# Nanobody design against an Abiotrophia GNAT-family acetyltransferase

Target sequence: MTITFREITSDNYSQVLNLKITPEQEAAKFVSPVVRSLADAWFYREEGITYPKAIYSDEDLVGFIMYELDPEEQHVFVWRFLIDQAFQGRGYGRQTIEAVVEMAKQQTQMTKVVADYVDGNEPMKKILLGLGFEETGFDQAINEHIMVYQL

Starting nanobody, numbered sequentially along the chain: QVQLQESGGGLVQAGGSLRLSCAASGNTYGIRYEGWYRQAPGKERELVAGIFRHGSTNYADSVKGRFTISRDNAKNTVYLQMNSLKPEDTAVYYCAVFPRGSFYAGGDPDYWGQGTQVTVSS

Backbone model:
Amino acid sequence: MTITFREITSDNYSQVLNLKITPEQEAAKFVSPVVRSLADAWFYREEGITYPKAIYSDEDLVGFIMYELDPEEQHVFVWRFLIDQAFQGRGYGRQTIEAVVEMAKQQTQMTKVVADYVDGNEPMKKILLGLGFEETGFDQAINEHIMVYQL
Amino acid sequence: QVQLQESGGGLVQAGGSLRLSCAASGNTYGIRYEGWYRQAPGKERELVAGIFRHGSTNYADSVKGRFTISRDNAKNTVYLQMNSLKPEDTAVYYCAVFPRGSFYAGGDPDYWGQGTQVTVSS
């Protein structure tokens, strides 16, 4: 099976907006809802570096990712990322971050992939550590660990 | 964690000018939008001006043409030049940033400075 990032179009828009993490993950505030992430993409749109995408495993819509390709910071930044609760526990989260790292290797000016996670998000922590990301900081105001993969 | 320090407030007569500064220190990673906000006594905090890293700006209608926001990237400092000041500009002025986190609980910036008082006398 292959993870792909697809545009959000009239064919998948409603399904993308309805992607849900578990009630426990919602209560823990691990990731903003898709509608909030799309609003943020619109807000920063003039920078031209923010890419909200649907995550597919083959033809199944399994999640949402919003990443930045930032030439000034020379990083690929995983800003928002979730796998729908119905598809969790199947390795899609790890495969998605692997796909981001591979995409980043194709970017000639990028030096790193950055991903942050809310303190207590153990599944995301395990994925990032297992793929070779290292913690470089903690942002106390938003309660998030900053993880970097050097390219 | 970002730390924001405002300076440049004070007492000024109507028609006068002030320049506010907001110096950012600490972990400034990912600061892409900075805003100046103000809060007058008994009022809600309101956006005055904002600036994106790429240079685009936005302003409250009440200050357009009188206030100018700018940024010095070498100093990690954002400025608010306030001209033609009016008594209704009297407020505590705060700078604030929108950090980019995985979760964003509200519409308001997460990092605020301590504020600087601007008082415009008639």
């Amino acid at each position: 099976m292959t993870i792909t990032f697809r545009e959000i179009t009239s064919d998948n828009y409603s399904q993308v907006l309805n992607l849900k993490i578990t009630p426990e993950q919602e209560a823990a505030k691990f990731v903003s809802p898709v509608v909030r992430s799309l609003a943020d993409a619109w807000f920063y749109r003039e920078e031209g570096i923010t890419y909200p995408k649907a995550i597919y495993s083959d033809e199944d819509l399994v999640g949402f990712i919003m990443y930045e390709l930032d030439p000034e910071e020379q990083h690929v930044f995983v800003w928002r990322f979730l796998i729908d609760q119905a598809f969790q526990g199947r390795g899609y989260g790890r495969q998605t971050i692997e796909a981001v790292v591979e995409m980043a290797k194709q970017q000639t000016q990028m030096t790193k992939v950055v991903a942050d996670y809310v303190d207590g998000n153990e599944p995301m922590k395990k994925i990032l550590l297992g793929l070779g990301f290292e913690e470089t900081g903690f942002d106390q105001a938003i309660n998030e660990h900053i993880m970097v993969y050097q390219l | 964690q970002v730390q924001l320090q405002e300076s440049g407030g004070g007492l000024v007569q109507a028609g006068g000018s002030l320049r506010l500064s907001c110096a950012a220190s600490g972990n400034t990673y990912g600061i892409r939008y900075e805003g100046w906000y103000r809060q007058a006594p008994g009022k809600e905090r309101e956006l005055v001006a904002g600036i994106f890293r790429h240079g685009s700006t936005n302003y409250a209608d009440s200050v357009k043409g009188r206030f100018t926001i700018s940024r010095d990237n070498a100093k990690n400092t954002v400025y608010l030049q306030m001209n033609s000041l009016k008594p209704e500009d009297t407020a505590v002025y705060y700078c604030a940033v929108f950090p980019r986190g995985s979760f964003y609980a509200g519409g308001d910036p997460d990092y605020w400075g301590q504020g600087t008082q601007v008082t415009v006398s008639s």

All structures here were predicted, and every verdict on binding was computed from them rather than measured.

## Round 1: Y29→T + R100→G + F103→E + G106→D

Binder Y29, in CDR1, lay against target H75, F77 and V114. In CDR3, R100 paired with target E68 and rested on F77 and W79, F103 covered K29, V31 and S32, and G106 grazed R36.

The variant was far less likely to bind, by the model, and could not be placed reliably. Losing large side chains while adding acids near an acidic surface may have hurt, but no mutation could be singled out.

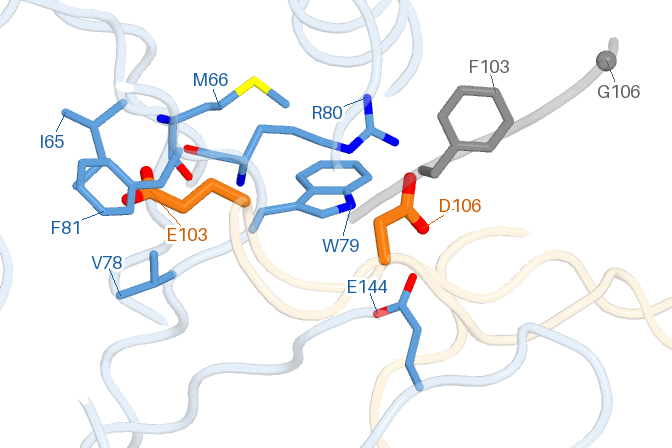
F103→E and G106→D overlaid on the earlier pose near target W79, R80 and E144, with old side chains gray, new ones orange and target residues blue. Only one of the repeated predictions is pictured each time, with dashes for its possible hydrogen bonds; the text counts only contacts that most of the models share.

## Round 2: S102→I

S102 in CDR3 hydrogen-bonded through its backbone to target S32, R80 and E144, and through its hydroxyl to the backbone of D116.

Isoleucine made predicted binding less likely and left the pose uncertain. A bulky, branched side chain probably did not fit this closely held stretch of loop.

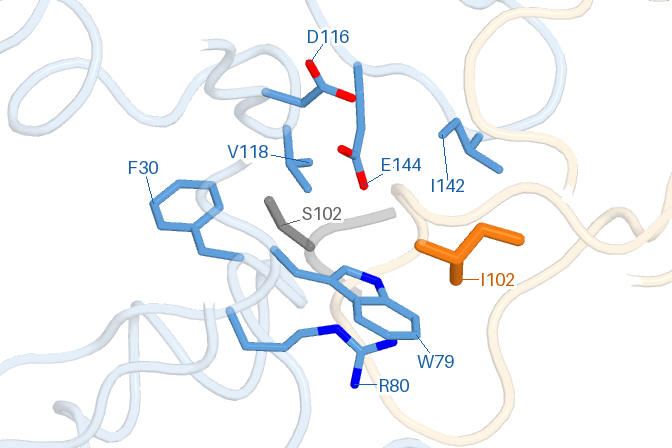
S102→I overlaid on the earlier pose, near target R80, D116 and E144.

## Round 3: Y33→L

Y33 in CDR1 leaned on the target's helical aromatic pair, F43 and Y44.

The modelled chance of binding was about the same, and tyrosine stayed. Leucine gave up target Y44 but still met F43, which was apparently enough.

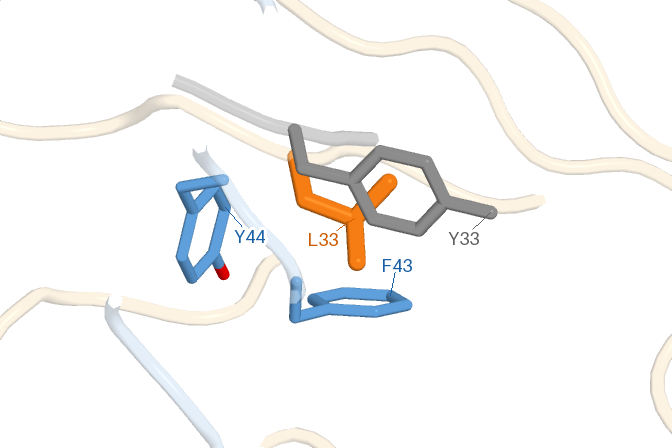
Y33→L beside target F43 and Y44.

## Round 4: R32→I

R32 in CDR1 lay along target Y44 and E47 and formed salt bridges with E47, E68 and D70.

The model judged the mutant less likely to bind and found no dependable pose. Isoleucine has neither arginine's reach nor its charge, so it presumably left the acidic cluster without a partner.

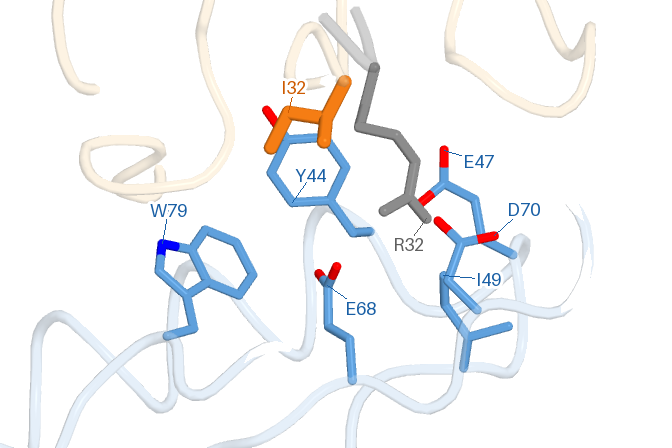
R32→I overlaid on the earlier pose, among target Y44, E47, E68 and D70.

## Round 5: F103→Y

The ring of F103 in CDR3 covered target loop residues K29, V31 and S32, while its backbone hydrogen-bonded to E144.

With tyrosine the nanobody was more likely to bind, by the model, and this became the working design. Y103 made the same contacts, so they did not explain the gain. A hydroxyl may simply suit this partly polar loop.

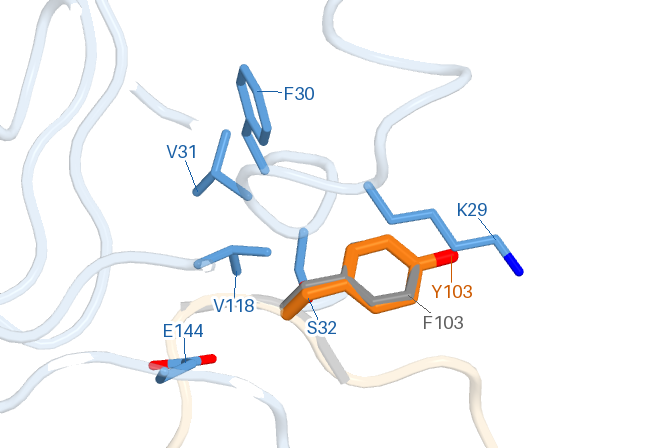
F103→Y with target K29, V31, S32 and E144.

## Round 6: Y104→F

Y104 in CDR3 rested against target R36 and made a backbone hydrogen bond to S32.

Removing its hydroxyl lowered the predicted likelihood of binding. F104 kept both contacts, but elsewhere binder R32 slipped from target E47 and D70, and binder R53 from E47. Those losses may have mattered, though their link to the hydroxyl was unclear.

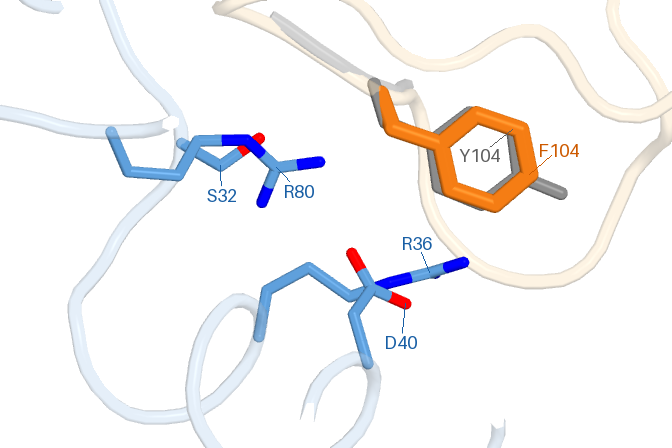
Y104→F near target S32, R36 and D40.

## Round 7: H54→Y

In the working design, H54 of CDR2 touched and hydrogen-bonded to target E46.

The tyrosine version came out less likely to bind in the model. Its ring lay against target E47, and the E46 bond was gone. Binder R32 lost target D70 as well, and new contacts with H75 and W79 did not compensate. The smaller histidine seemed better placed to engage E46.

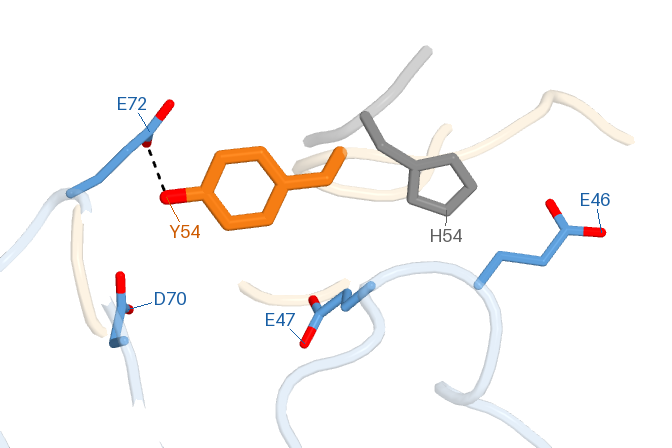
H54→Y beside target E46 and E47.

## Round 8: R100→V

R100 in CDR3 formed a salt bridge with target E68 and met W79 through both packing and a backbone hydrogen bond.

Predicted binding was neither more nor less likely, so arginine was retained. Valine sat against target F77 and W79, suggesting that nonpolar contact with these rings could stand in for the lost polar bonds.

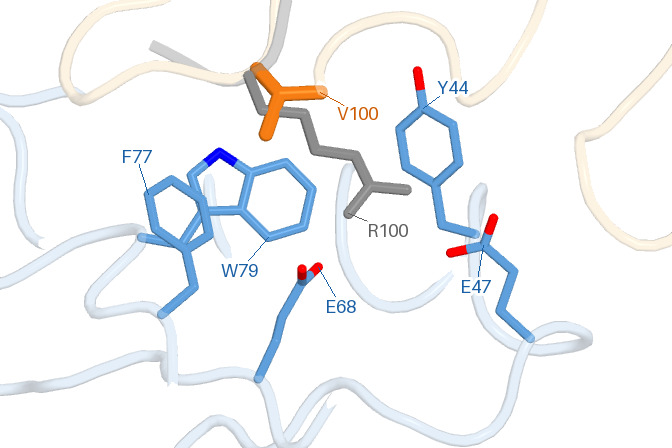
R100→V near target E68, F77 and W79.

## Round 9: Y33→F

This round returned to CDR1's Y33, which lay against target F43 and Y44.

By the model, phenylalanine left the design less likely to bind. F33 only brushed target Y44 and no longer met F43, while binder R32 and R53 lost some of their acidic contacts. Since leucine had been tolerated, the missing hydroxyl was an insufficient explanation; keeping hold of F43 may have mattered more.

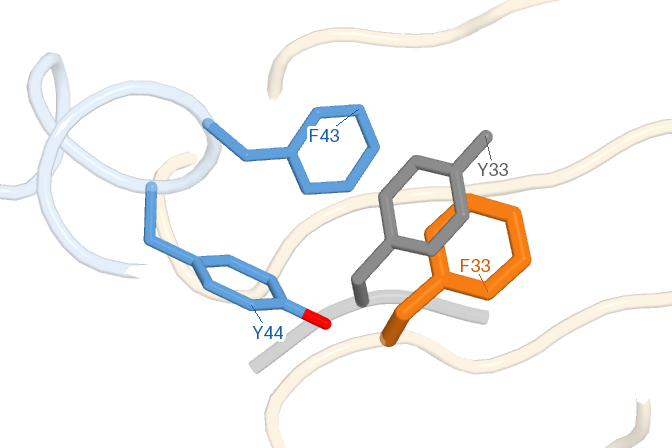
Y33→F beside target F43 and Y44.

## Round 10: Y111→T

Y111, at the end of CDR3, hydrogen-bonded to target D139 and rested on A141.

Binding became less likely in the prediction. T111 scarcely reached target A141 and made no bond to D139, probably because its hydroxyl sits too close to the backbone. Farther off, binder H54 lost its bond to target E46, and the salt bridges of R32 and R53 shifted.

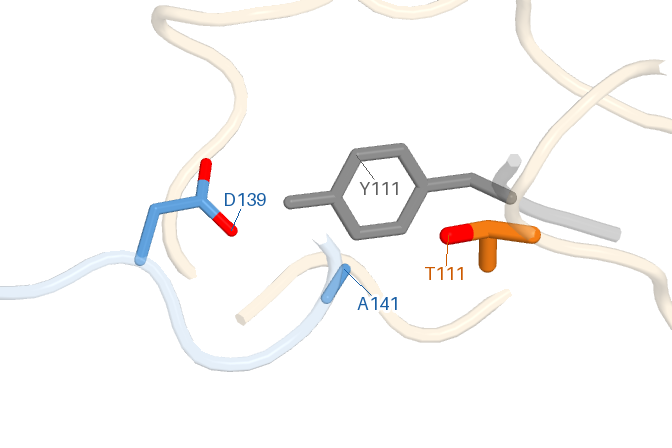
Y111→T with target D139 and A141.

## Round 11: Y111→M

Methionine, a longer and flexible side chain, replaced the same binder tyrosine beside target D139 and A141.

The model rated this design far less likely to bind. M111 found no lasting contact, and binder R32 and R53 again lost salt bridges. Together with threonine, this suggested that the site needed both tyrosine's rigid reach and its hydrogen-bonding tip.

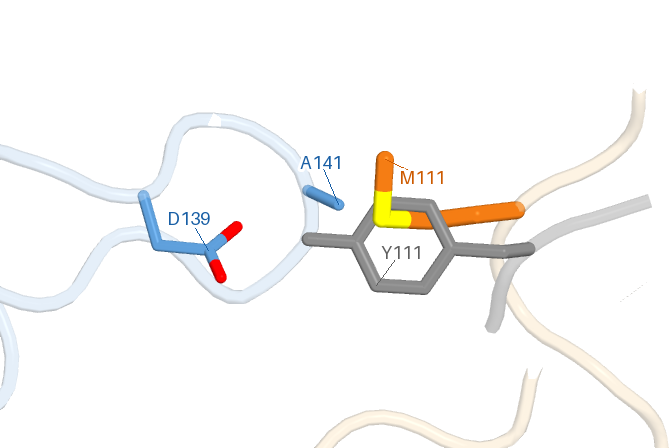
Y111→M with target D139 and A141.

## Round 12: R100→Q

Glutamine, polar but neutral, replaced the CDR3 arginine that engaged target E68 and W79.

The result was a design less likely to bind, according to the model. Q100 lay against target F77 and W79, as valine had, so lost charge alone could not account for it. A polar amide may suit those rings poorly while also failing to form a salt bridge. Binder Y33 also lost target F43, and binder R32 lost D70.

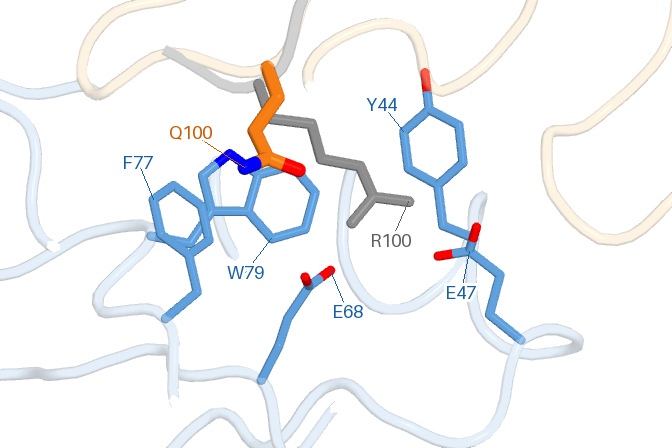
Q100 in place of R100, near target E68, F77 and W79.

## Round 13: Y29→S

In the working design, Y29 of CDR1 touched only target H75.

Serine made the nanobody far more likely to bind, by the model, and was carried forward. S29 hydrogen-bonded to target E73. A small polar residue may have fitted this edge better than a large ring, although the new bond hardly explained so large a gain.

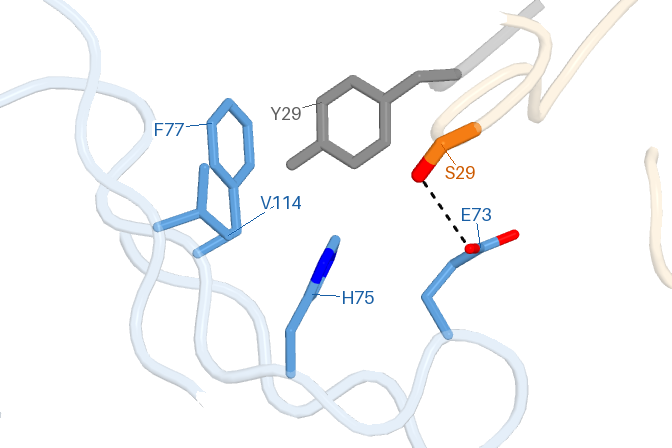
Y29→S near target E73, H75 and F77.

## Round 14: S56→R + S102→A + A105→G + P109→Y

S56 in CDR2 hydrogen-bonded to target E46. In CDR3, S102 bonded to target S32, R80, E144 and D116, while A105 and P109 had no consistent partners.

Together these raised the modelled likelihood of binding, and the variant became the working design. R56 formed a salt bridge with target E46 despite the nearby positive R45. A102 kept the backbone bonds, so the hydroxyl's bond to D116 appeared dispensable. G105 lightly touched target R36 and R80, and Y109 skimmed A141 and I142. Binder F98 also gained target F43, and binder Y104 gained I142. The credit could not be divided among the mutations.

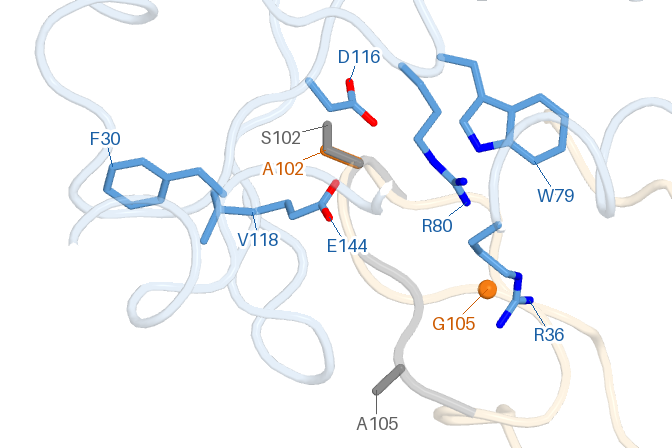
S102→A and A105→G near target R36, R80, D116 and E144.

## Round 15: R56→Y

The new CDR2 arginine lay against target E46 and paired with its charge, close to R45.

Swapping it for tyrosine made binding far less likely in the model. Y56 had no stable partner, and binder H54, R53 and Y103 lost bonds to target E46, E47 and E144, respectively. Serine and arginine had both engaged E46, so a polar link there probably helped seat CDR2.

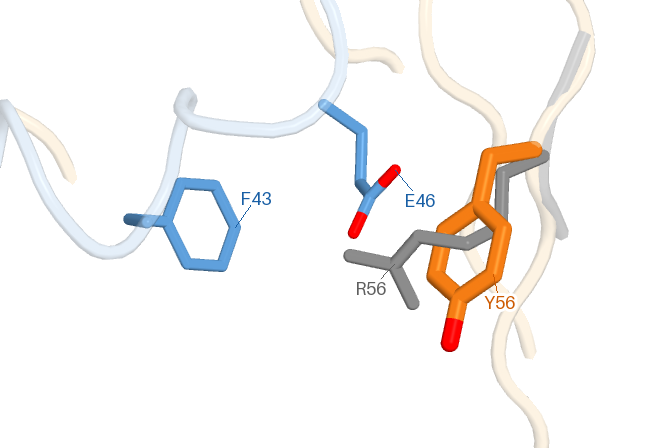
R56→Y near target F43 and E46.

## Round 16: R53→K + G101→S + Y104→G + Y109→F

R53 in CDR2 formed salt bridges with target E47, D70 and E72. In CDR3, the G101 backbone bonded to target W79 and R80, Y104 rested on I142, and Y109 skimmed A141 and I142.

This combination was predicted to be far less likely to bind. K53 made only glancing contact with the acids, and F109 had no steady partner. S101 kept its backbone bonds and touched target I142, while G104 bonded through its backbone to S32 and R36. Lysine's narrower charged tip and the missing Y104 ring were plausible causes, but neither was tested alone.

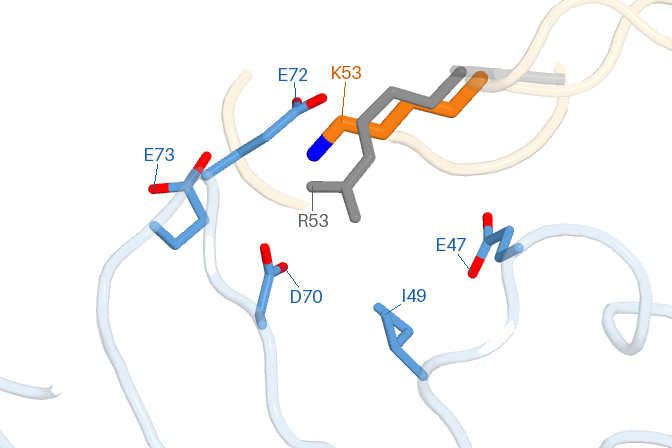
R53→K among target E47, D70, E72 and E73.

## The final design

The best design came from round 14 and carried Y29→S + S56→R + S102→A + F103→Y + A105→G + P109→Y. It was far more likely to bind than the start, by the model, and its interface was confidently predicted. The bond from binder S29 to target E73 did not persist in that structure.

Final sequence: QVQLQESGGGLVQAGGSLRLSCAASGNTSGIRYEGWYRQAPGKERELVAGIFRHGRTNYADSVKGRFTISRDNAKNTVYLQMNSLKPEDTAVYYCAVFPRGAYYGGGDYDYWGQGTQVTVSS

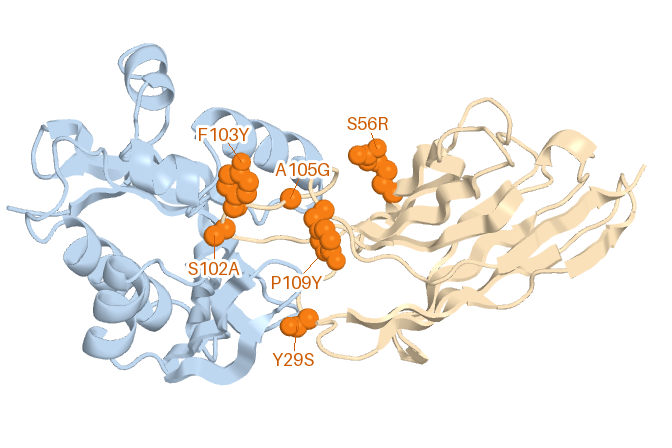
The final complex, with the target pale blue, the binder pale orange and side chains changed from the start shown as orange spheres.

## What this target wants from a binder

The predictions favor positive and hydrogen-bonding side chains facing the target's acids: binder R32 at E47 and E68, R53 at E47, D70 and E72, and H54 and R56 at E46. Target F43 and Y44 were met by binder Y33 and F52, with leucine tolerated at 33.

In CDR3, they favor arginine or valine at 100 against target W79, and small residues at 101 and 102, whose backbones bond to target W79, R80, S32 and E144. Tyrosine was preferred at 103 over the target's K29–S32 loop, at 104, and at 111 reaching target D139. At CDR1 position 29, serine did much better than tyrosine.

The predictions argue against isoleucine at binder positions 32 and 102, tyrosine at 54 and 56, glutamine at 100, and threonine or methionine at 111. Even the conservative swap from tyrosine to phenylalanine lowered the modelled chance of binding at both 33 and 104.